Q: The target is an ArsR family transcriptional regulator from a Nitrososphaeria archaeon: MLENELIDRVADVLGALGNRTRLRIIKLIAETDRPLHIKALSRALKVRYSAIYRHVATLRKAGIVTVHEVGRSRVVALRHQKELDDLLKIATQFTK

The starting design is a 65-residue minibinder: MNLSNLTKEEFLALMEAFDAYMDAVESGEADTPPPELFRLVERLFERFAERYGEDEADRIFERLD

Predicted complex (target, then binder):
């Protein structure tokens, strides 16, 4: 049972996951099993750099990813990959 | 910056300029921007999505083809 104070934070997390492009970003990082440059995400998903940056910012604000500068690039890593994988696996039950 | 009066065309032009700038940064032709620029870009996307909807933002700004 969700505590009242957690409702808003959980809604933010689920809202950040509720976007096709953000799910594709998460899937690609998880499948690659290493942090990825925003430019690499942009190329792989065929999405503008600025749009990937915006989606990553939404994921970061929700606590789903971290973003780090490495040289001249910004790299994105999943914070809680196992828990996120479990959550998304459960979510697929609702698609059956 | 007052984002409430930007048109869709103006939002797209700013994002394309940011894309071009980041290409130059990653190629070594320009210096890494200050953190304030990244925060401005985040606000631009937030305002666009608030005004036109996230689905419309995805449709307009995500295409590379």
């Amino acid at each position: 049972m969700l505590e009242n104070e957690l409702i808003d934070r959980v809604a933010d997390v689920l809202g950040a996951l509720g976007n096709r492009t953000r799910l594709r970003i998460i899937k690609l990082i998880a499948e690659t099993d290493r942090p990825l440059h925003i430019k690499a995400l942009s190329r792989a998903l065929k999405v503008r750099y600025s749009a990937i940056y915006r989606h990553v910012a939404t994921l970061r604000k929700a606590g789903i990813v971290t973003v780090h500068e490495v040289g001249r690039s910004r790299v994105v890593a999943l914070r809680h990959q196992k828990e996120l994988d479990d959550l998304l696996k459960i979510a697929t039950q609702f698609t059956k | 910056m007052n984002l409430s009066n930007l048109t869709k065309e103006e939002f797209l032009a700013l994002m394309e300029a940011f894309d071009a700038y980041m290409d130059a940064v990653e190629s070594g032709e320009a210096d890494t921007p200050p953190p304030e620029l990244f925060r401005l870009v985040e606000r631009l996307f937030e305002r666009f999505a608030e005004r036109y909807g996230e689905d419309e933002a995805d449709r307009i700004f995500e295409r590379l083809d």

How does it sit?

A: Every structure and outcome here is a prediction, with no experimental affinity data behind it. The binder's three helices gather around the target helix carrying Tyr49, Ser50, Tyr53 and Arg54. Binder Met15, Phe18, Met22, Phe38 and Phe45 supply nonpolar contact. Acidic side chains meet a basic surface: binder Asp19 pairs with target Arg48, Asp23 with target Lys39, and Glu54 and Asp58 with target Arg54.

Q: What does Ala57Met do in the binder's third helix?

A: It is predicted to be beneficial. Alanine makes no lasting contact, whereas methionine reaches target Arg54, plausibly covering the nonpolar stem of that side chain. Nearby, binder Phe45 gains contact with target Tyr53. This variant becomes the reference.

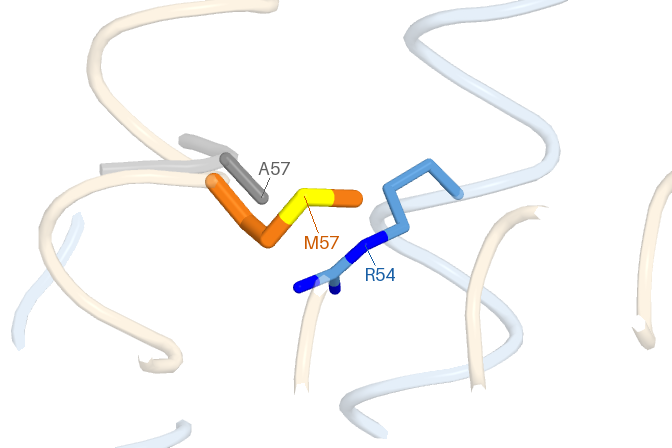
Ala57Met beside target Arg54, with the old side chain gray, the new one orange and target residues blue. In every panel, a dashed line is a polar contact in that particular model; the text counts only contacts that most of the models share.

Q: And Met22Gln, in the first helix?

A: That swap is predicted to be deleterious. Both side chains lie against target Tyr49, but a polar amide may suit the ring less well than methionine does.

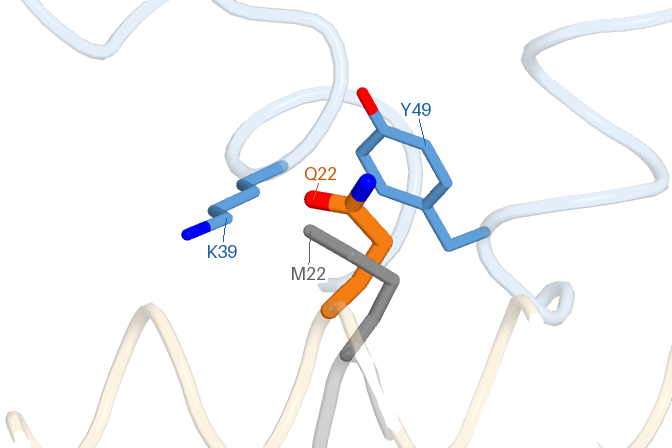
Met22Gln with target Lys39 and Tyr49.

Q: What about Glu26Lys, a turn further along?

A: The prediction is deleterious. Glutamate rests against target Lys39 and forms a salt bridge with target Arg43, while lysine only grazes them. Positive charge probably fits poorly beside these basic residues.

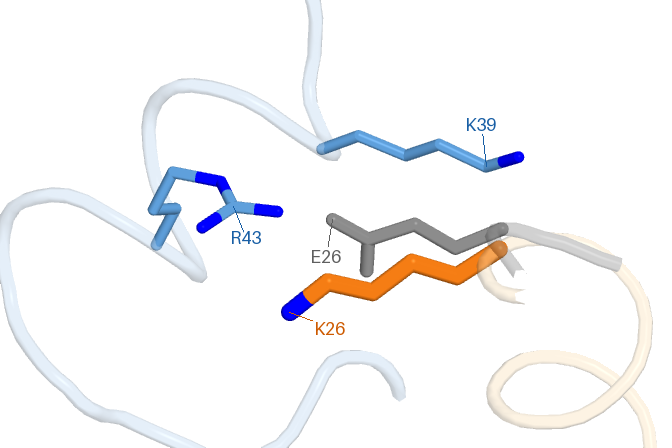
Glu26Lys with target Lys39 and Arg43.

Q: How does Met22Trp fare?

A: It is predicted to be deleterious. Tryptophan keeps methionine's contact with target Tyr49, so the contacts offer no clear cause. Taken with glutamine, it suggests a preference for a slim, flexible, nonpolar side chain.

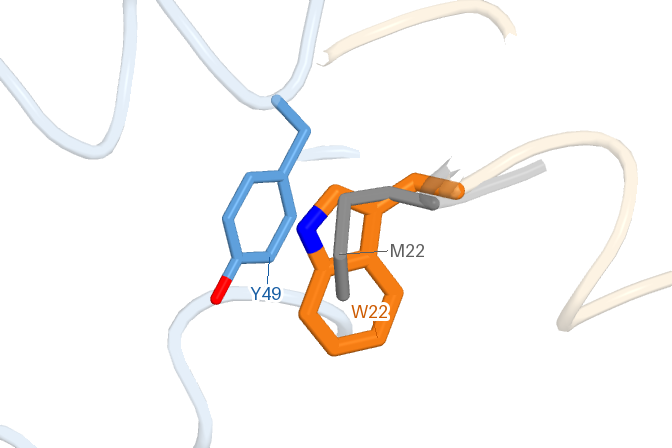
Met22Trp with target Tyr49.

Q: And Val41Phe, in the second helix?

A: The predicted effect is deleterious. Valine touches target Tyr53 in the reference, and phenylalanine fails to hold that contact. The ring may be too bulky to settle there.

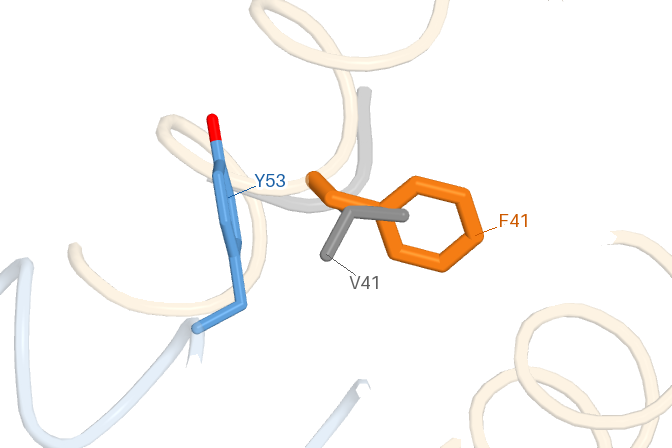
Val41Phe with target Tyr53.

Q: What happens with Leu64Val, in the binder's tail?

A: It is predicted to be neutral. Leucine lies against target Arg48 and makes a backbone hydrogen bond to it; valine meets target Lys46 and Val47 instead. Contacts elsewhere come and go, perhaps cancelling out. The reference keeps leucine.

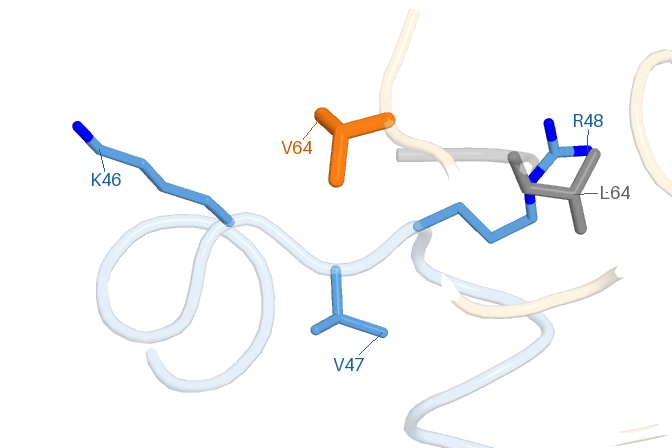
Leu64Val with target Lys46, Val47 and Arg48.

Q: What of Phe45Glu, in the second helix?

A: It comes out as deleterious in the predictions. Phenylalanine lies against target Tyr53 and Arg54. Glutamate forms a salt bridge with Arg54, touches target Ser50 and hydrogen-bonds to the backbone of target Ala51, but it loses Tyr53 and the binder repositions. The polar gains apparently cannot replace the ring.

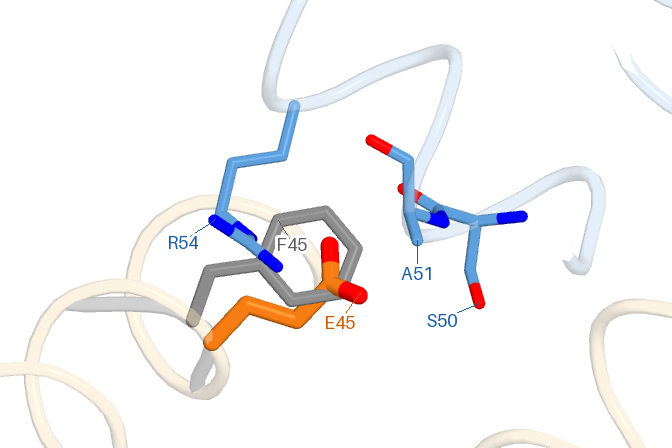
Phe45Glu with target Ser50, Ala51 and Arg54.

Q: And Phe61Leu, in the third helix?

A: This swap is predicted to be beneficial. Phenylalanine touches target Ser50, Ala51 and Arg54; leucine keeps the latter two and trades Ser50 for target His55. A smaller nonpolar side chain may fit this helix face better, even though binder Val41 and Phe45 lose touch with target Tyr53. The reference now carries Met57 and Leu61.

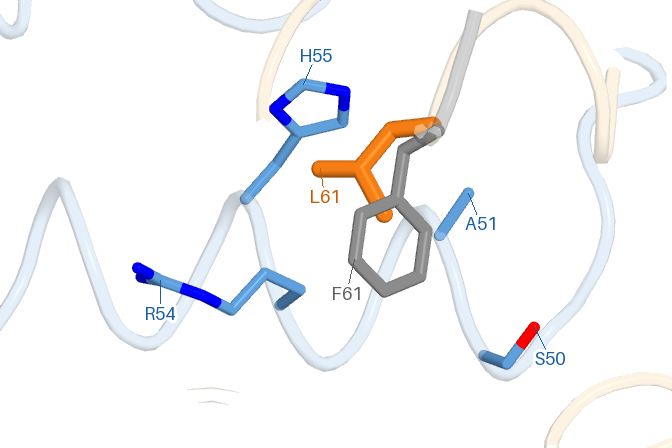
Phe61Leu with target Ser50, Ala51, Arg54 and His55.

Q: What does Leu61Arg do at the same position?

A: It is predicted to be strongly deleterious. Leucine's contacts with target Ala51, Arg54 and His55 give way to a backbone hydrogen bond to target Arg48, and the binder sits differently. A long, positive side chain is probably unwelcome so near target Arg54.

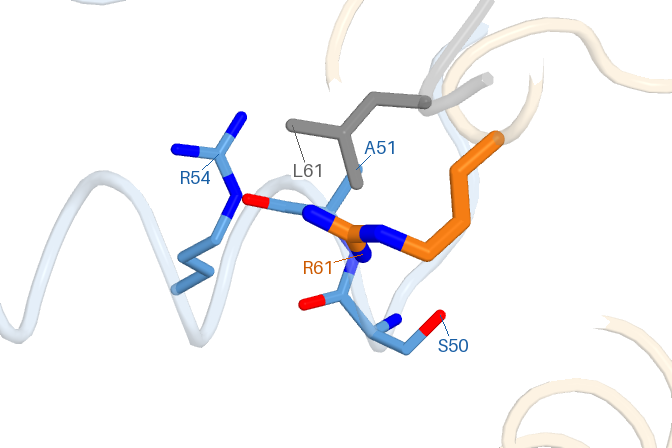
Leu61Arg with target Ser50, Ala51 and Arg54.

Q: How about Leu64Ile, back in the tail?

A: The prediction is beneficial. Isoleucine gives up leucine's hold on target Arg48 and finds no lasting partner, so local contacts do not explain it. The binder resettles, with its Phe18 reaching target Tyr53, Val25 making a backbone hydrogen bond to target Arg72, and Glu26 meeting target Ser73 while losing Arg43. The benefit may come from that new placement. Ile64 joins Met57 and Leu61 in the reference.

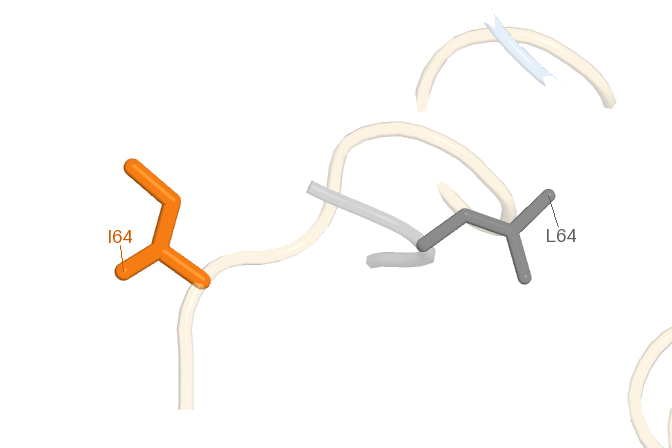
Close-up of Leu64Ile, with no target residue near enough to draw.

Q: And Phe38Tyr, in the second helix?

A: Its predicted effect is neutral. Either ring lies against target Tyr53 and Arg74, so the hydroxyl seems tolerated without adding much. Phenylalanine stays.

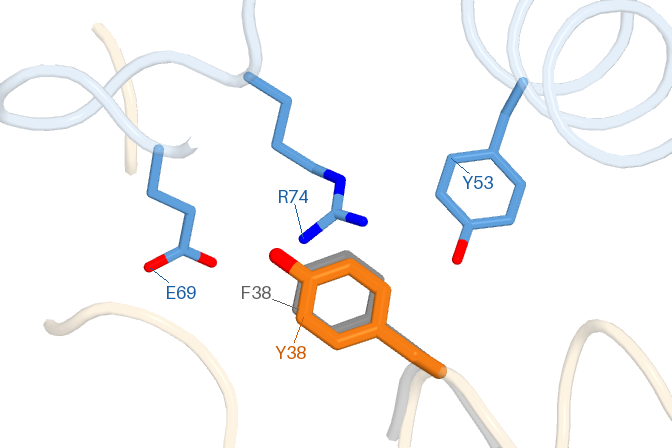
Phe38Tyr with target Tyr53, Glu69 and Arg74.

Q: What about Phe45His?

A: It is predicted to be deleterious. The reference phenylalanine again spans target Tyr53 and Arg54, but histidine keeps only Arg54. Its smaller, more polar ring seems a poor substitute.

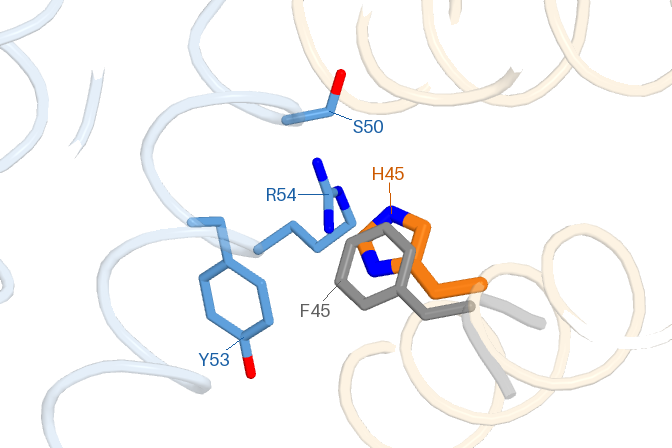
Phe45His with target Ser50, Tyr53 and Arg54.

Q: And Phe45Leu?

A: That too is deleterious in the predictions. Leucine likewise keeps target Arg54 and loses target Tyr53, so being nonpolar appears insufficient. Glutamate, histidine and leucine all miss that tyrosine, which suggests that phenylalanine's broad ring matters.

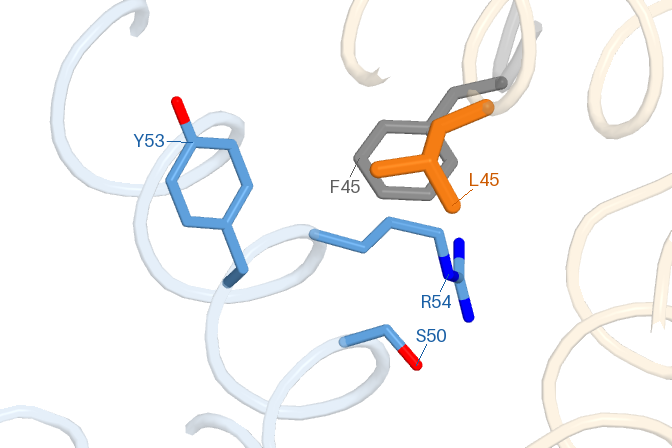
Phe45Leu with target Ser50, Tyr53 and Arg54.

Q: What does Arg47Ala do, further along that helix?

A: It is predicted to be neutral. Neither side chain engages the target consistently, which probably explains the indifference. The reference keeps arginine.

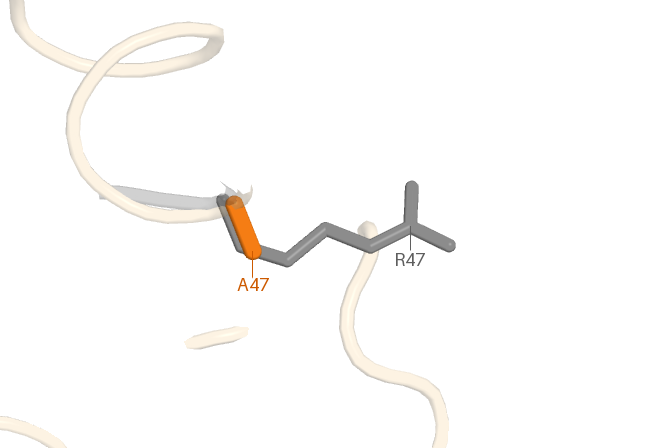
Close-up of Arg47Ala, with no target residue near enough to draw.

Q: How does Glu62Asp fare in the third helix?

A: The shortening is predicted to be deleterious. Glutamate hydrogen-bonds to target Thr21 and His55, whereas aspartate holds His55 alone. With the charge unchanged, reach is the likely issue.

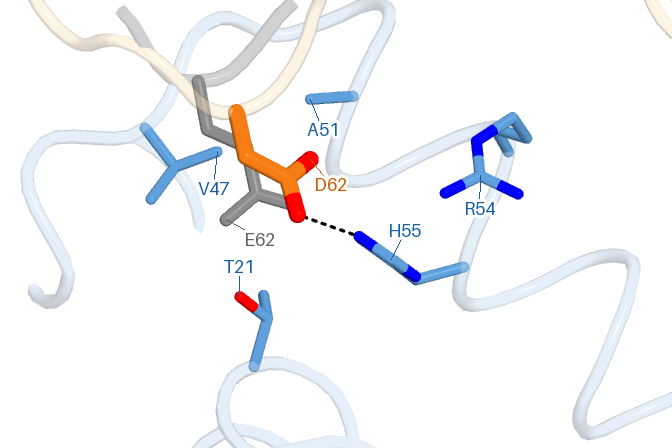
Glu62Asp with target Thr21, Val47, Ala51, Arg54 and His55.

Q: And Phe18Ile, in the first helix?

A: The predictions make it strongly deleterious. Phenylalanine lies across target Tyr49, Ser50 and Tyr53, and isoleucine holds none of them. Binder Val41 also loses Tyr53. The ring appears to anchor this part of the interface.

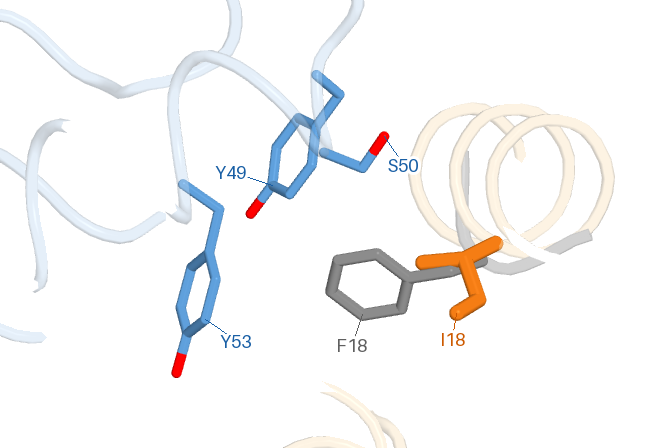
Phe18Ile with target Tyr49, Ser50 and Tyr53.

Q: What about Arg63Ala, in the tail?

A: A neutral result is predicted. Arginine has no persistent target partner in the reference, nor does alanine, so there seems little to lose. The swap is not kept.

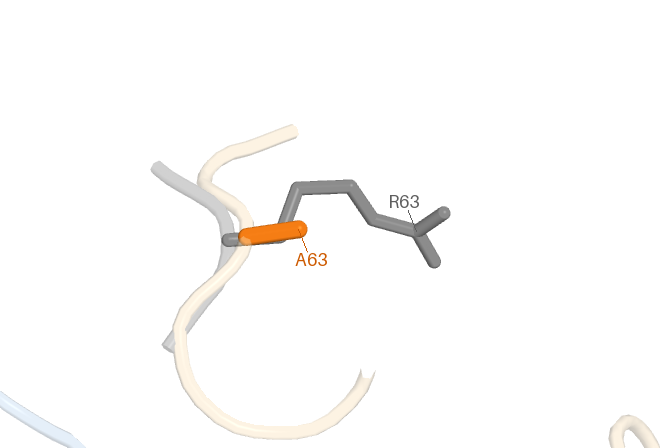
Close-up of Arg63Ala, with no target residue near enough to draw.

Q: And Val25Glu, in the first helix?

A: It is predicted to be deleterious. Valine's backbone hydrogen bond to target Arg72 is replaced by salt bridges to Arg72 and target Lys39. Meanwhile binder Asp23 loses Lys39 and binder Phe18 loses target Tyr53. The new acid may compete for an existing partner and disturb the fit.

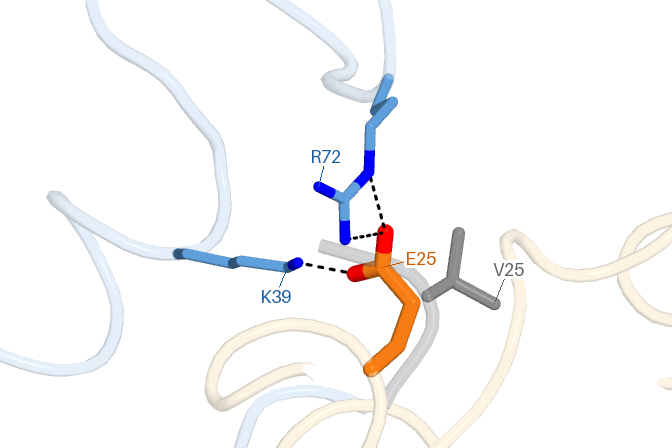
Val25Glu with target Lys39 and Arg72.

Q: What does Met15Leu do, earlier in that helix?

A: It is predicted to be strongly deleterious. Both side chains touch target Ser50, so that contact does not explain the size of the drop. Binder Phe18 and Val41 both lose target Tyr53, hinting that branched leucine unsettles the surrounding packing.

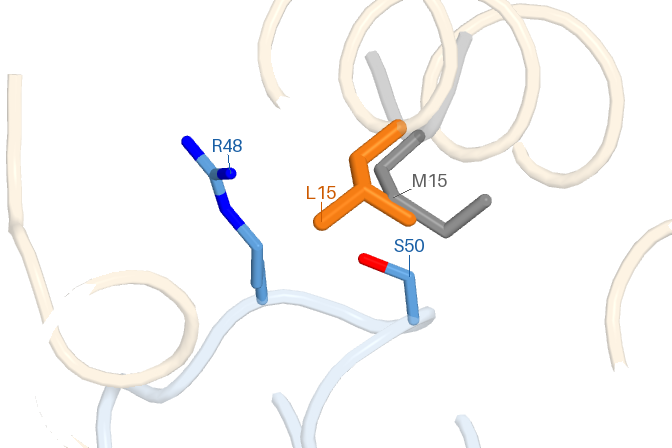
Met15Leu with target Arg48 and Ser50.

Q: Which design is best overall?

A: The one combining Ala57Met, Phe61Leu and Leu64Ile. It is predicted to be far better than the start, and its interface is modelled with confidence.

Its sequence is: MNLSNLTKEEFLALMEAFDAYMDAVESGEADTPPPELFRLVERLFERFAERYGEDEMDRILERID

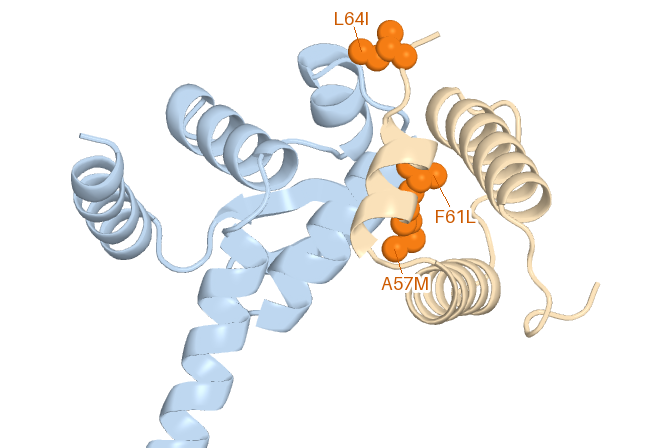
The final complex, with the target pale blue, the binder pale orange and the side chains that differ from the start as orange spheres.

Q: What does this target want from a binder?

A: The predictions favor nonpolar cover over the target helix running from Tyr49 to Arg54. On the binder, that means phenylalanine at 18 and 45, phenylalanine or tyrosine at 38, compact valine at 41, flexible methionine at 15, 22 and 57, and leucine at 61. Isoleucine is favored at 64, apparently indirectly, while 47 and 63 tolerate alanine.

Around that core, the modelled interface keeps binder acids facing basic target residues: Asp19 at Arg48, Asp23 and Glu26 at Lys39, Glu42 at Arg60 and Lys61, and Glu54 and Asp58 at Arg54. Binder position 62 favors glutamate, long enough to reach both Thr21 and His55 on the target.

The predictions argue against positive charge at binder positions 26 and 61, large rings at 22 and 41, a polar amide at 22, and branching at 15 and 18. Extra acids at 25 or 45 are also disfavored, even though they form new salt bridges.